# Substitutions in a minibinder against a Bacteroidota plasmid stabilization protein

A tryptophan, the only one in this plasmid stabilization protein from Bacteroidota, marked the binding site. It sat on a helix, in a largely helical surface that mixed aromatic and aliphatic side chains with several acidic ones. Nothing was measured at the bench: all structures and effects on binding came from computation.

Target sequence: MSFQIRFEQGSLLDFQEGMKYYDSISNELAERFHADFWDTIDKIKSNPLHYQKRYRNIRIVFTENFPFGVHYFIENEMIYVLRVLHTKRFFKT

Starting binder sequence: MKYKVKILKVYIRDIGNNKVIIFVIFKDEKGEKHIAMKIVSLEEFLSNPDIIKEIAQEGLELKEKGLPMFTTN

A model of the two together, with the target as the first chain:
């Protein structure tokens, strides 16, 4: 069973900003961030109900090697990726 | 095409629902590096041989307007 995935505009902006940041440091870091992000998306797609809800109906899965959380929710067997937030920024309100 | 660009790297990901996300890293004539991305239909991706360069062109057009270098379809 494969859930369909949709990226909300905020998540695409977040991802682009992360890529710009790491690419400004080195091409290698940008490649690693890109891979780490999509590995995280793959984990979510393979078992989207596995990860517990953190607040309201939103689930967060953290990238393994970079300090980002992928915020998503599930509705009608669709995965909605809302944000990709730096862990320091997420905990800073 | 309006801008001369040198394509450095392309990431392409099938995201389901007949859509592909394409991420293009490129240099402009000044040697400045840019990152643009676009979500397109699978049909557009498979049928348009110029799509990578078009994404880079669109990205620079958006930058001139002070906008983020990405689009969705």
């Amino acid at each position: 069973m494969s859930f369909q995935i949709r990226f909300e505009q905020g998540s695409l902006l977040d991802f682009q900003e992360g890529m710009k940041y790491y690419d400004s440091i080195s091409n290698e870091l940008a490649e690693r961030f890109h891979a780490d992000f999509w590995d995280t998306i793959d984990k979510i797609k393979s078992n989207p109900l596995h990860y517990q809800k953190r607040y309201r109906n939103i689930r967060i899965v953290f990238t393994e090697n970079f300090p980002f959380g992928v915020h998503y929710f599930i509705e009608n067997e669709m995965i909605y990726v809302l944000r990709v937030l730096h862990t320091k920024r997420f905990f800073k309100t | 095409m309006k801008y001369k660009v040198k394509i450095l790297k392309v990431y392409i990901r099938d995201i389901g629902n007949n859509k592909v996300i394409i991420f293009v890293i490129f240099k402009d004539e000044k040697g400045e590096k840019h990152i643009a991305m676009k979500i397109v239909s699978l049909e557009e991706f498979l049928s348009n041989p110029d799509i990578i360069k078009e994404i880079a062109q669109e990205g620079l057009e958006l930058k001139e307007k002070g906008l983020p270098m990405f689009t969705t379809n």

The 73-residue binder faced the site with three strands and a loop near its C-terminus. Each candidate was built from and compared with the template, meaning the best design up to that point.

## Candidate 1: R13L+I15M

Both substitutions fell on the binder's first strand, where Arg13 and Ile15 lay against the target's Trp38. Arg13 also formed a salt bridge with target Asp42.

The pair was predicted to be harmful. No reliable bound arrangement emerged, so the new contacts were unknown. Leucine cannot make a salt bridge, which offered one explanation, though the methionine may have contributed too.

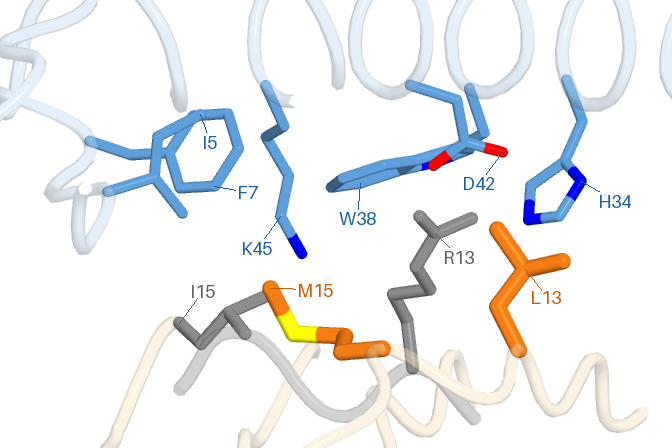
R13L+I15M near target Phe7, Trp38 and Asp42, with old side chains in gray, new ones in orange and target residues in blue. Only one of the repeated predictions is pictured each time, with dashes for its possible hydrogen bonds; the text follows the consensus of the predictions, so the two can differ.

## Candidate 2: I15M+F70W

Methionine again replaced binder Ile15 beside target Trp38, while tryptophan replaced Phe70, a loop residue touching the target's Gln9, Leu12 and Leu13.

Together they were predicted to be harmful, and the binder could not be placed with confidence. Either the loss of a branched side chain or the larger ring could have been responsible.

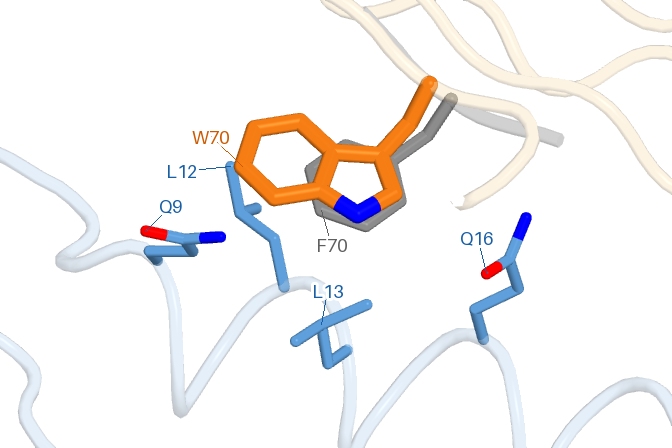
F70W beside target Gln9, Leu12, Leu13 and Gln16.

## Candidate 3: K9R

Lys9, on the binder's first strand, formed a salt bridge with target Glu31. Exchanging it for arginine was predicted to be helpful, and K9R entered the template.

Arg9 took different partners on the target, pairing with Asp23 and lying against Asn27, to which it also hydrogen-bonded. The charge was unchanged, so the benefit probably came from the flat guanidinium group, which can engage several polar groups at once.

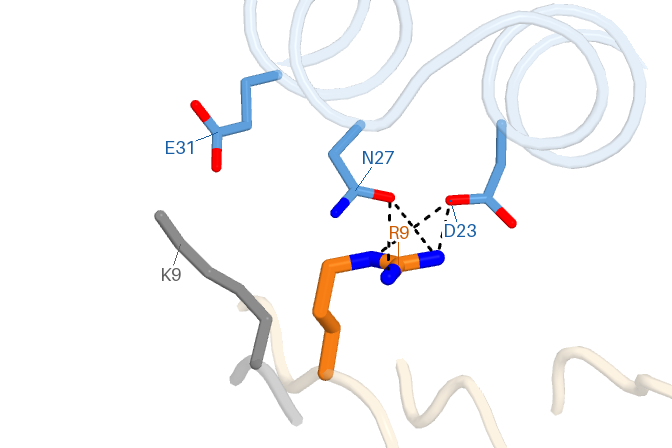
K9R with target Asp23, Asn27 and Glu31.

## Candidate 4: R9L+I35V

Leucine replaced binder Arg9, the partner of target Asp23 and Asn27. On the third strand, valine replaced Ile35, which touched the target's Gln16, Met19 and Lys20 and made a backbone hydrogen bond to Gln16.

This combination was predicted to be very harmful. It yielded no trustworthy complex to inspect, but removing polar contacts while shortening a packing side chain may have loosened two strands' hold on the target.

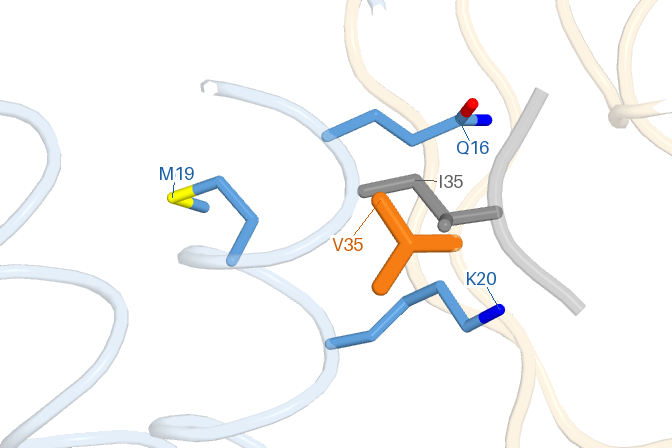
I35V facing target Gln16, Met19 and Lys20.

## Candidate 5: Y11Q

The binder's first-strand Tyr11 rested against target Met19, Glu31 and His34. Glutamine in its place was predicted to be harmful.

The binder's position was too uncertain to assign contacts. A flexible amide was presumably a poor substitute for a broad ring spanning those side chains.

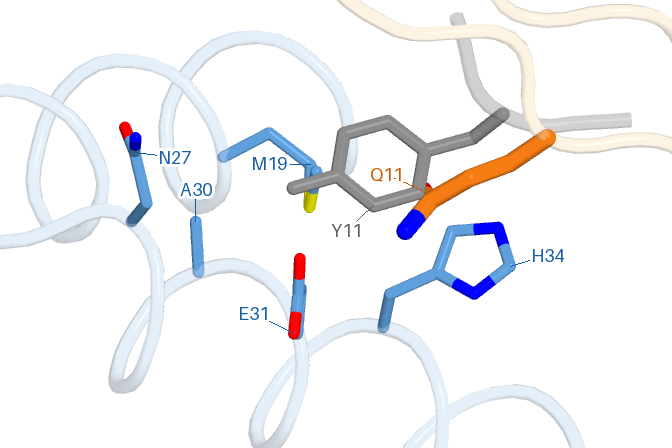
Y11Q among target Met19, Glu31 and His34.

## Candidate 6: R13Y

Tyrosine took over from binder Arg13, which leaned on target Trp38 and paired with Asp42. The substitution was predicted to be harmful, and no dependable binding geometry came with it. A ring could in principle still pack against tryptophan, so the missing positive charge was the likelier cause.

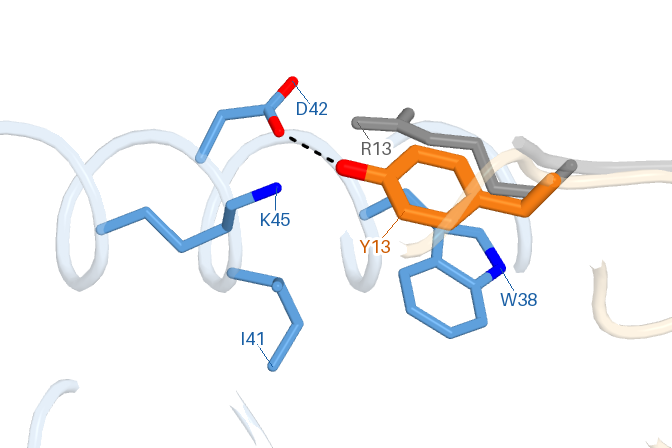
R13Y near target Trp38, Asp42 and Lys45.

## Candidate 7: F23R

Phe23, on the binder's second strand, met the ring of target Phe15. Arginine here was predicted to be severely harmful.

Although the complex could not be modelled reliably, general chemistry suggested a reason. An aromatic contact had been traded for a charged group, which is costly to strip of water in nonpolar surroundings.

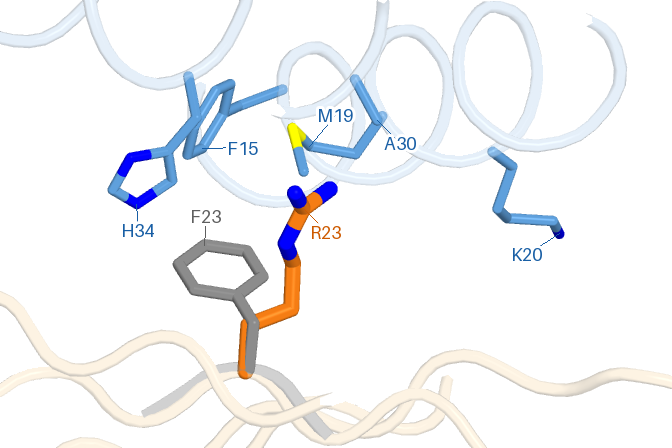
F23R overlaid on the template's pose, near target Phe15, Met19 and His34.

## Candidate 8: I35Y

Binder Ile35, lying across target Gln16, Met19 and Lys20, became tyrosine. The change was predicted to be very helpful, and the template now carried K9R+I35Y.

Tyr35 kept the backbone hydrogen bond to target Gln16, lay against Lys20 and Asp23, and added a hydrogen bond to Asp23. Nearby, binder Phe23 gained contact with target Gln16 and Met19, and binder Met37 with Gln16, while binder Met69 lost its backbone hydrogen bond to Gln16. Reaching the aspartate and improving the neighbouring packing probably both counted.

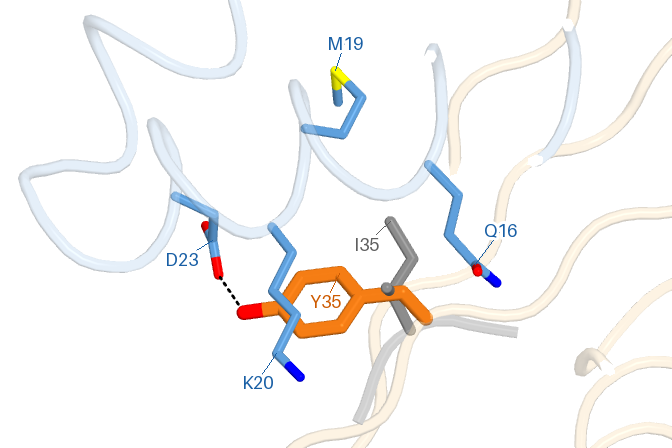
I35Y alongside target Gln16, Met19, Lys20 and Asp23.

## Candidate 9: P68V

In the binder's C-terminal loop, Pro68 touched target Leu13. Its replacement by valine was predicted to be harmful.

Val68 found no lasting partner. Binder Phe23 also lost target Phe15, and binder Met37 and Phe70 both lost target Gln16. The spread of these changes suggested that proline's rigid ring helped to seat the loop and its neighbours.

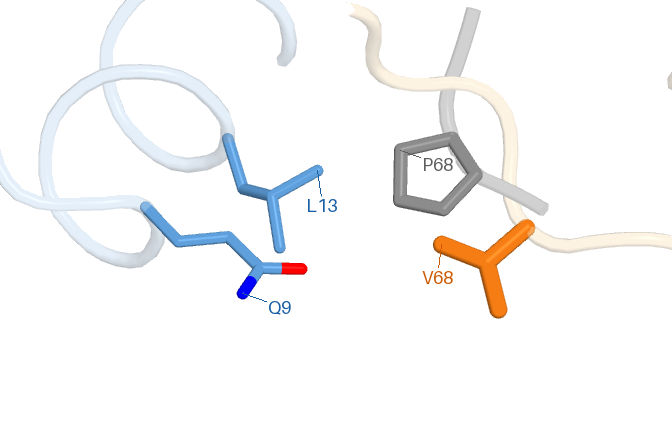
P68V near target Gln9 and Leu13.

## Candidate 10: P68N

The same binder proline, next to target Leu13, was changed to asparagine. This too was predicted to be harmful.

Asn68 still touched Leu13, yet further along the loop Phe70 lost target Gln16 and Thr72 lost target Gln9. Taken with the valine result, this implied that proline mattered for loop shape beyond its own contact.

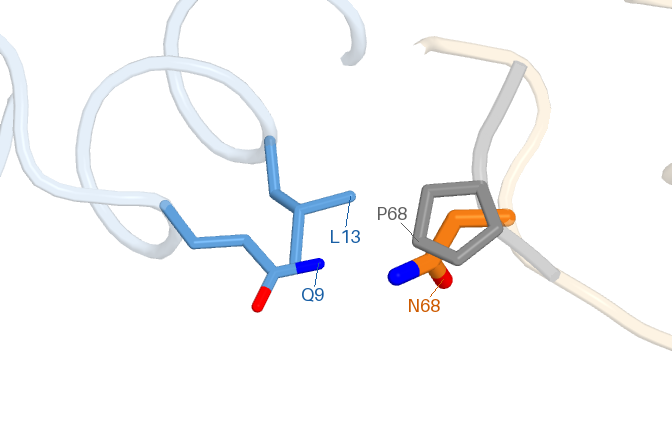
P68N with target Gln9 and Leu13.

## Candidate 11: M37L

Met37, on the binder's third strand, contacted target Leu12, Phe15 and Gln16. Leucine was predicted to be harmless but brought no clear gain, so the template stayed as it was.

Leu37 retained the two nonpolar partners and let go of Gln16. In the binder's loop, Met69 regained its backbone hydrogen bond to target Gln16, while Phe70 lost that residue and Thr72 lost target Gln9. Either hydrophobic side chain seemed adequate here.

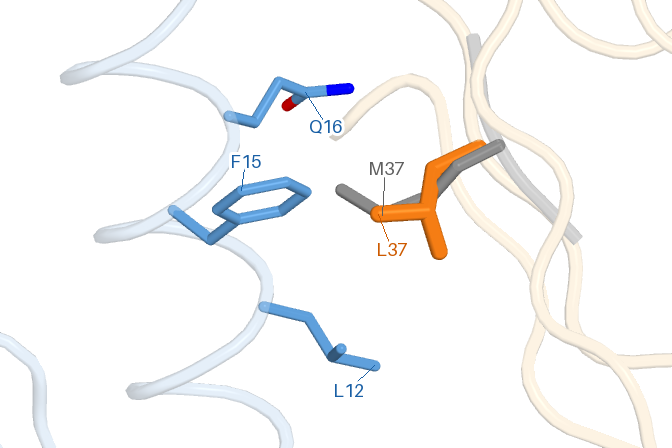
M37L against target Leu12, Phe15 and Gln16.

## Candidate 12: Y35F

This substitution removed only the hydroxyl of binder Tyr35, the residue hydrogen-bonded to target Asp23. The removal was predicted to be harmful.

Phe35 preserved the packing against target Lys20 and Asp23 and the backbone bond to Gln16, but made no hydrogen bond to Asp23. Farther away, binder Arg13 gained a salt bridge with target Asp39, and binder Ile15 lost target Phe7. The simplest inference was that the hydroxyl supplied part of tyrosine's advantage.

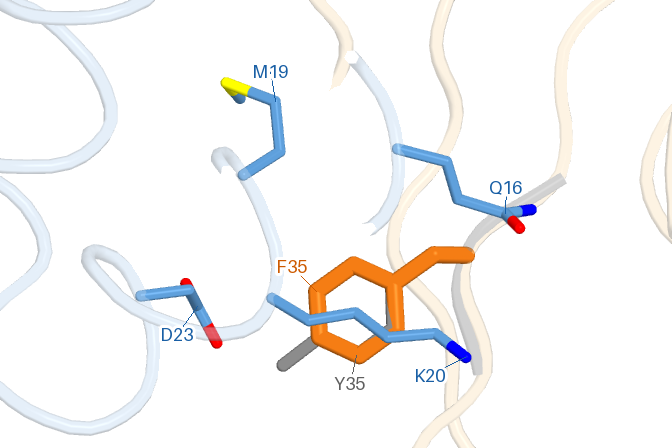
Y35F beside target Gln16, Lys20 and Asp23.

## Candidate 13: F23Y+F70Y

Two binder rings each received a hydroxyl: Phe23, which touched target Phe15, Gln16 and Met19, and Phe70, which touched target Gln9, Leu12, Leu13 and Gln16. The pair was predicted to be strongly harmful.

Tyr23 kept its partners and hydrogen-bonded to the backbone of target Gln16. Tyr70 hydrogen-bonded to target Gln9 but lost Gln16, and binder Thr72 lost Gln9. These contacts did not explain so large a penalty. Burying one or both hydroxyls may have cost more than the new bonds returned.

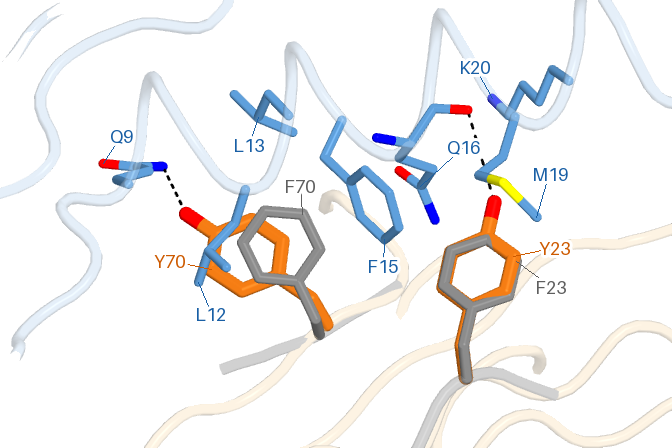
F23Y+F70Y with target Gln9, Leu12, Leu13, Phe15, Gln16 and Met19.

## Candidate 14: I15E+K33N

Glutamate replaced binder Ile15, which lay against target Phe7 and Trp38 and made a backbone hydrogen bond to Lys45. Asparagine replaced third-strand Lys33, a salt-bridge partner of target Asp23. In combination, they were predicted to be very harmful.

Glu15 kept the backbone bond and formed a salt bridge with Lys45 but left both aromatic rings, while Asn33 only grazed Asp23. Binder Arg13 also ended up near the like charge of target Lys45. The new ion pair apparently could not offset these changes, though neither substitution could be blamed alone.

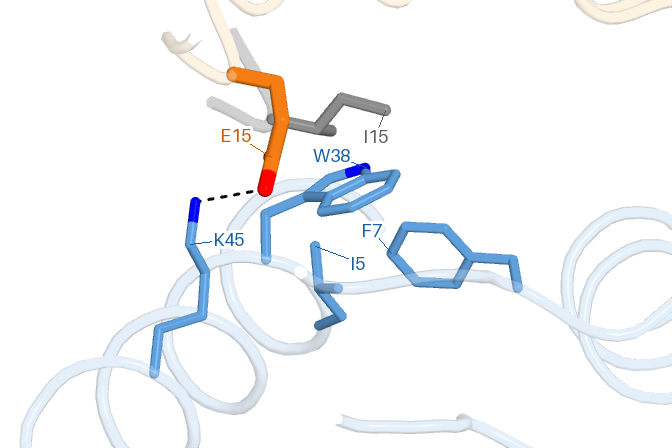
I15E near target Phe7, Trp38 and Lys45.

## Candidate 15: I15W

Binder Ile15, in contact with target Phe7 and Trp38, was enlarged to tryptophan. The larger residue was predicted to be harmful.

Trp15 held both partners and also pressed against target Ile5, Ile41 and Lys45. Despite some gains elsewhere, binder Asn17, Phe23 and Met37 lost their packing with target Gln4, Gln16 and Leu12, respectively. The bulky ring may have won its local contacts by shifting the rest of the binder.

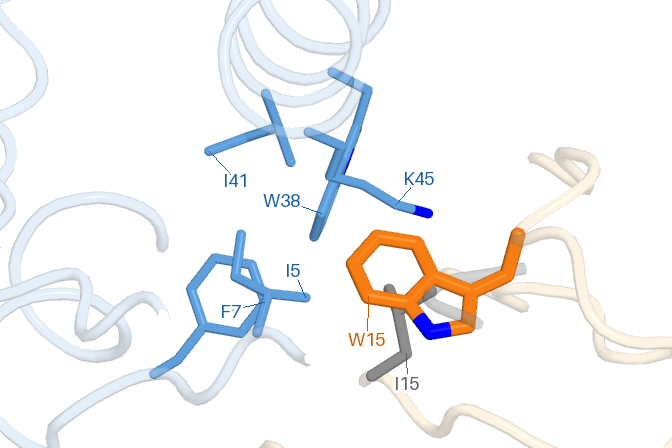
I15W among target Ile5, Phe7, Trp38, Ile41 and Lys45.

## Candidate 16: I21F+M37L

On the binder's second strand, Ile21 touched only target Trp38. It became phenylalanine, while leucine again replaced Met37 beside target Leu12, Phe15 and Gln16. The pair was predicted to be helpful, and both substitutions joined the template.

Phe21 reached the target's Phe7, Leu12, Phe15 and Trp38. Leu37 kept only Leu12, and binder Ile39 gained target Phe7. Since M37L alone had made little difference, the ring's fit into this hydrophobic cluster was the likely source of the gain, although leucine may have helped make room.

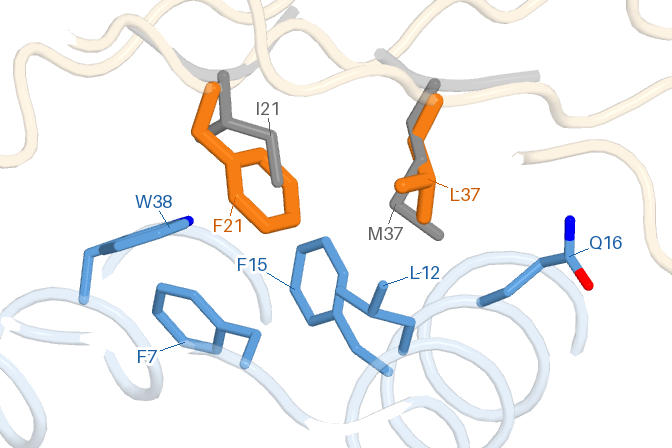
I21F+M37L facing target Phe7, Leu12, Phe15, Gln16 and Trp38.

## Candidate 17: Y11M+N17A

Methionine replaced binder Tyr11, which spanned target Met19, Glu31 and His34. Alanine replaced Asn17, a loop residue hydrogen-bonded to target Gln4. The two changes were jointly predicted to be harmful.

Met11 no longer reached Glu31, and Ala17 touched Gln4 without bonding to it. Binder Arg9 gained a salt bridge with Glu31 but lost its hydrogen bond to target Asn27, while binder Ile15 and Ile39 lost target Phe7. The missing ring, the missing amide or both could have accounted for the result.

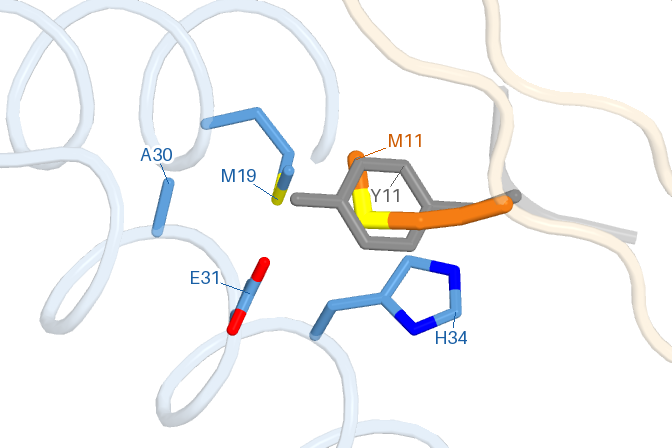
Y11M with target Met19, Ala30, Glu31 and His34.

## Candidate 18: R13Y+Y35D

Binder Arg13, which touched target His34 and Trp38 and paired with Asp42, became tyrosine. Binder Tyr35, set against target Lys20 and Asp23, became aspartate. This pairing was predicted to be severely harmful.

Tyr13 stayed on Trp38 but offered Asp42 only a hydrogen bond. Asp35 hydrogen-bonded to target Gln16 and lost both Lys20 and Asp23. R13Y had been unfavorable alone on an earlier template, and trading a ring for a negative charge near Asp23 probably deepened the loss.

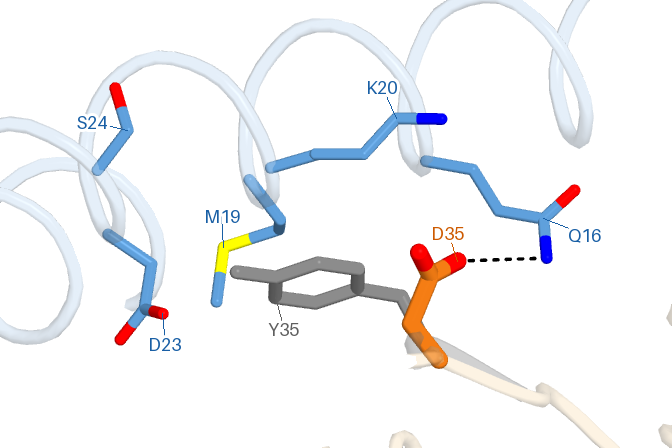
Y35D near target Gln16, Lys20 and Asp23.

## The design with K9R+I21F+I35Y+M37L

Candidate 16 was the best overall. It was predicted to be a large improvement on the starting binder, and its interface was modelled with confidence.

Final binder sequence: MKYKVKILRVYIRDIGNNKVFIFVIFKDEKGEKHYALKIVSLEEFLSNPDIIKEIAQEGLELKEKGLPMFTTN

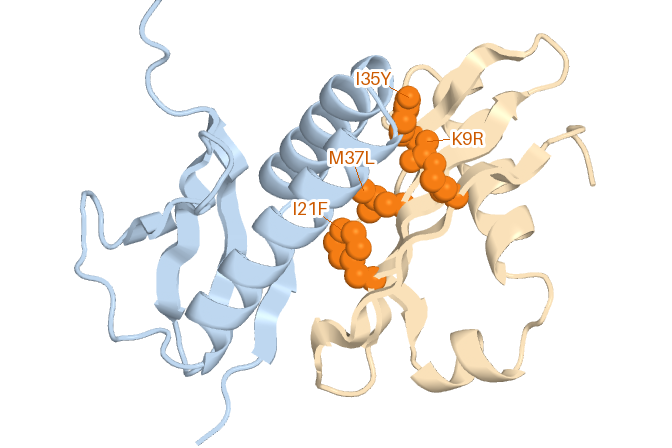
The whole final complex, with the target in pale blue, the binder in pale orange and the K9R+I21F+I35Y+M37L side chains as orange spheres.

## What the predictions favored

The predictions favored a nonpolar center over the target's Phe7, Leu12, Phe15, Met19 and Trp38. On the binder, this meant phenylalanines at 21 and 23, a compact isoleucine at 15, tyrosine at 11, and leucine or probably methionine at 37. The binder's Pro68 and Phe70 extended that cover to target Leu13, with proline apparently holding the loop in shape.

Around this center, they favored side chains that complemented the target's acids. Target Asp23 was met by binder Arg9, Lys33 and the hydrogen-bonding Tyr35, and target Asp42 by binder Arg13. Support for Lys33 and Phe70 was less direct, as each was changed only alongside another residue.

Single substitutions in the binder argued against arginine at 23, tryptophan at 15, and giving up the ring at 11, the charge at 13, the hydroxyl at 35 or the proline at 68. Paired ones also cautioned against acids at 15 or 35 and hydroxyls on the rings at 23 and 70. Extra contacts were not enough to improve predicted binding: the favored side chains suited their surroundings and left the existing packing largely intact.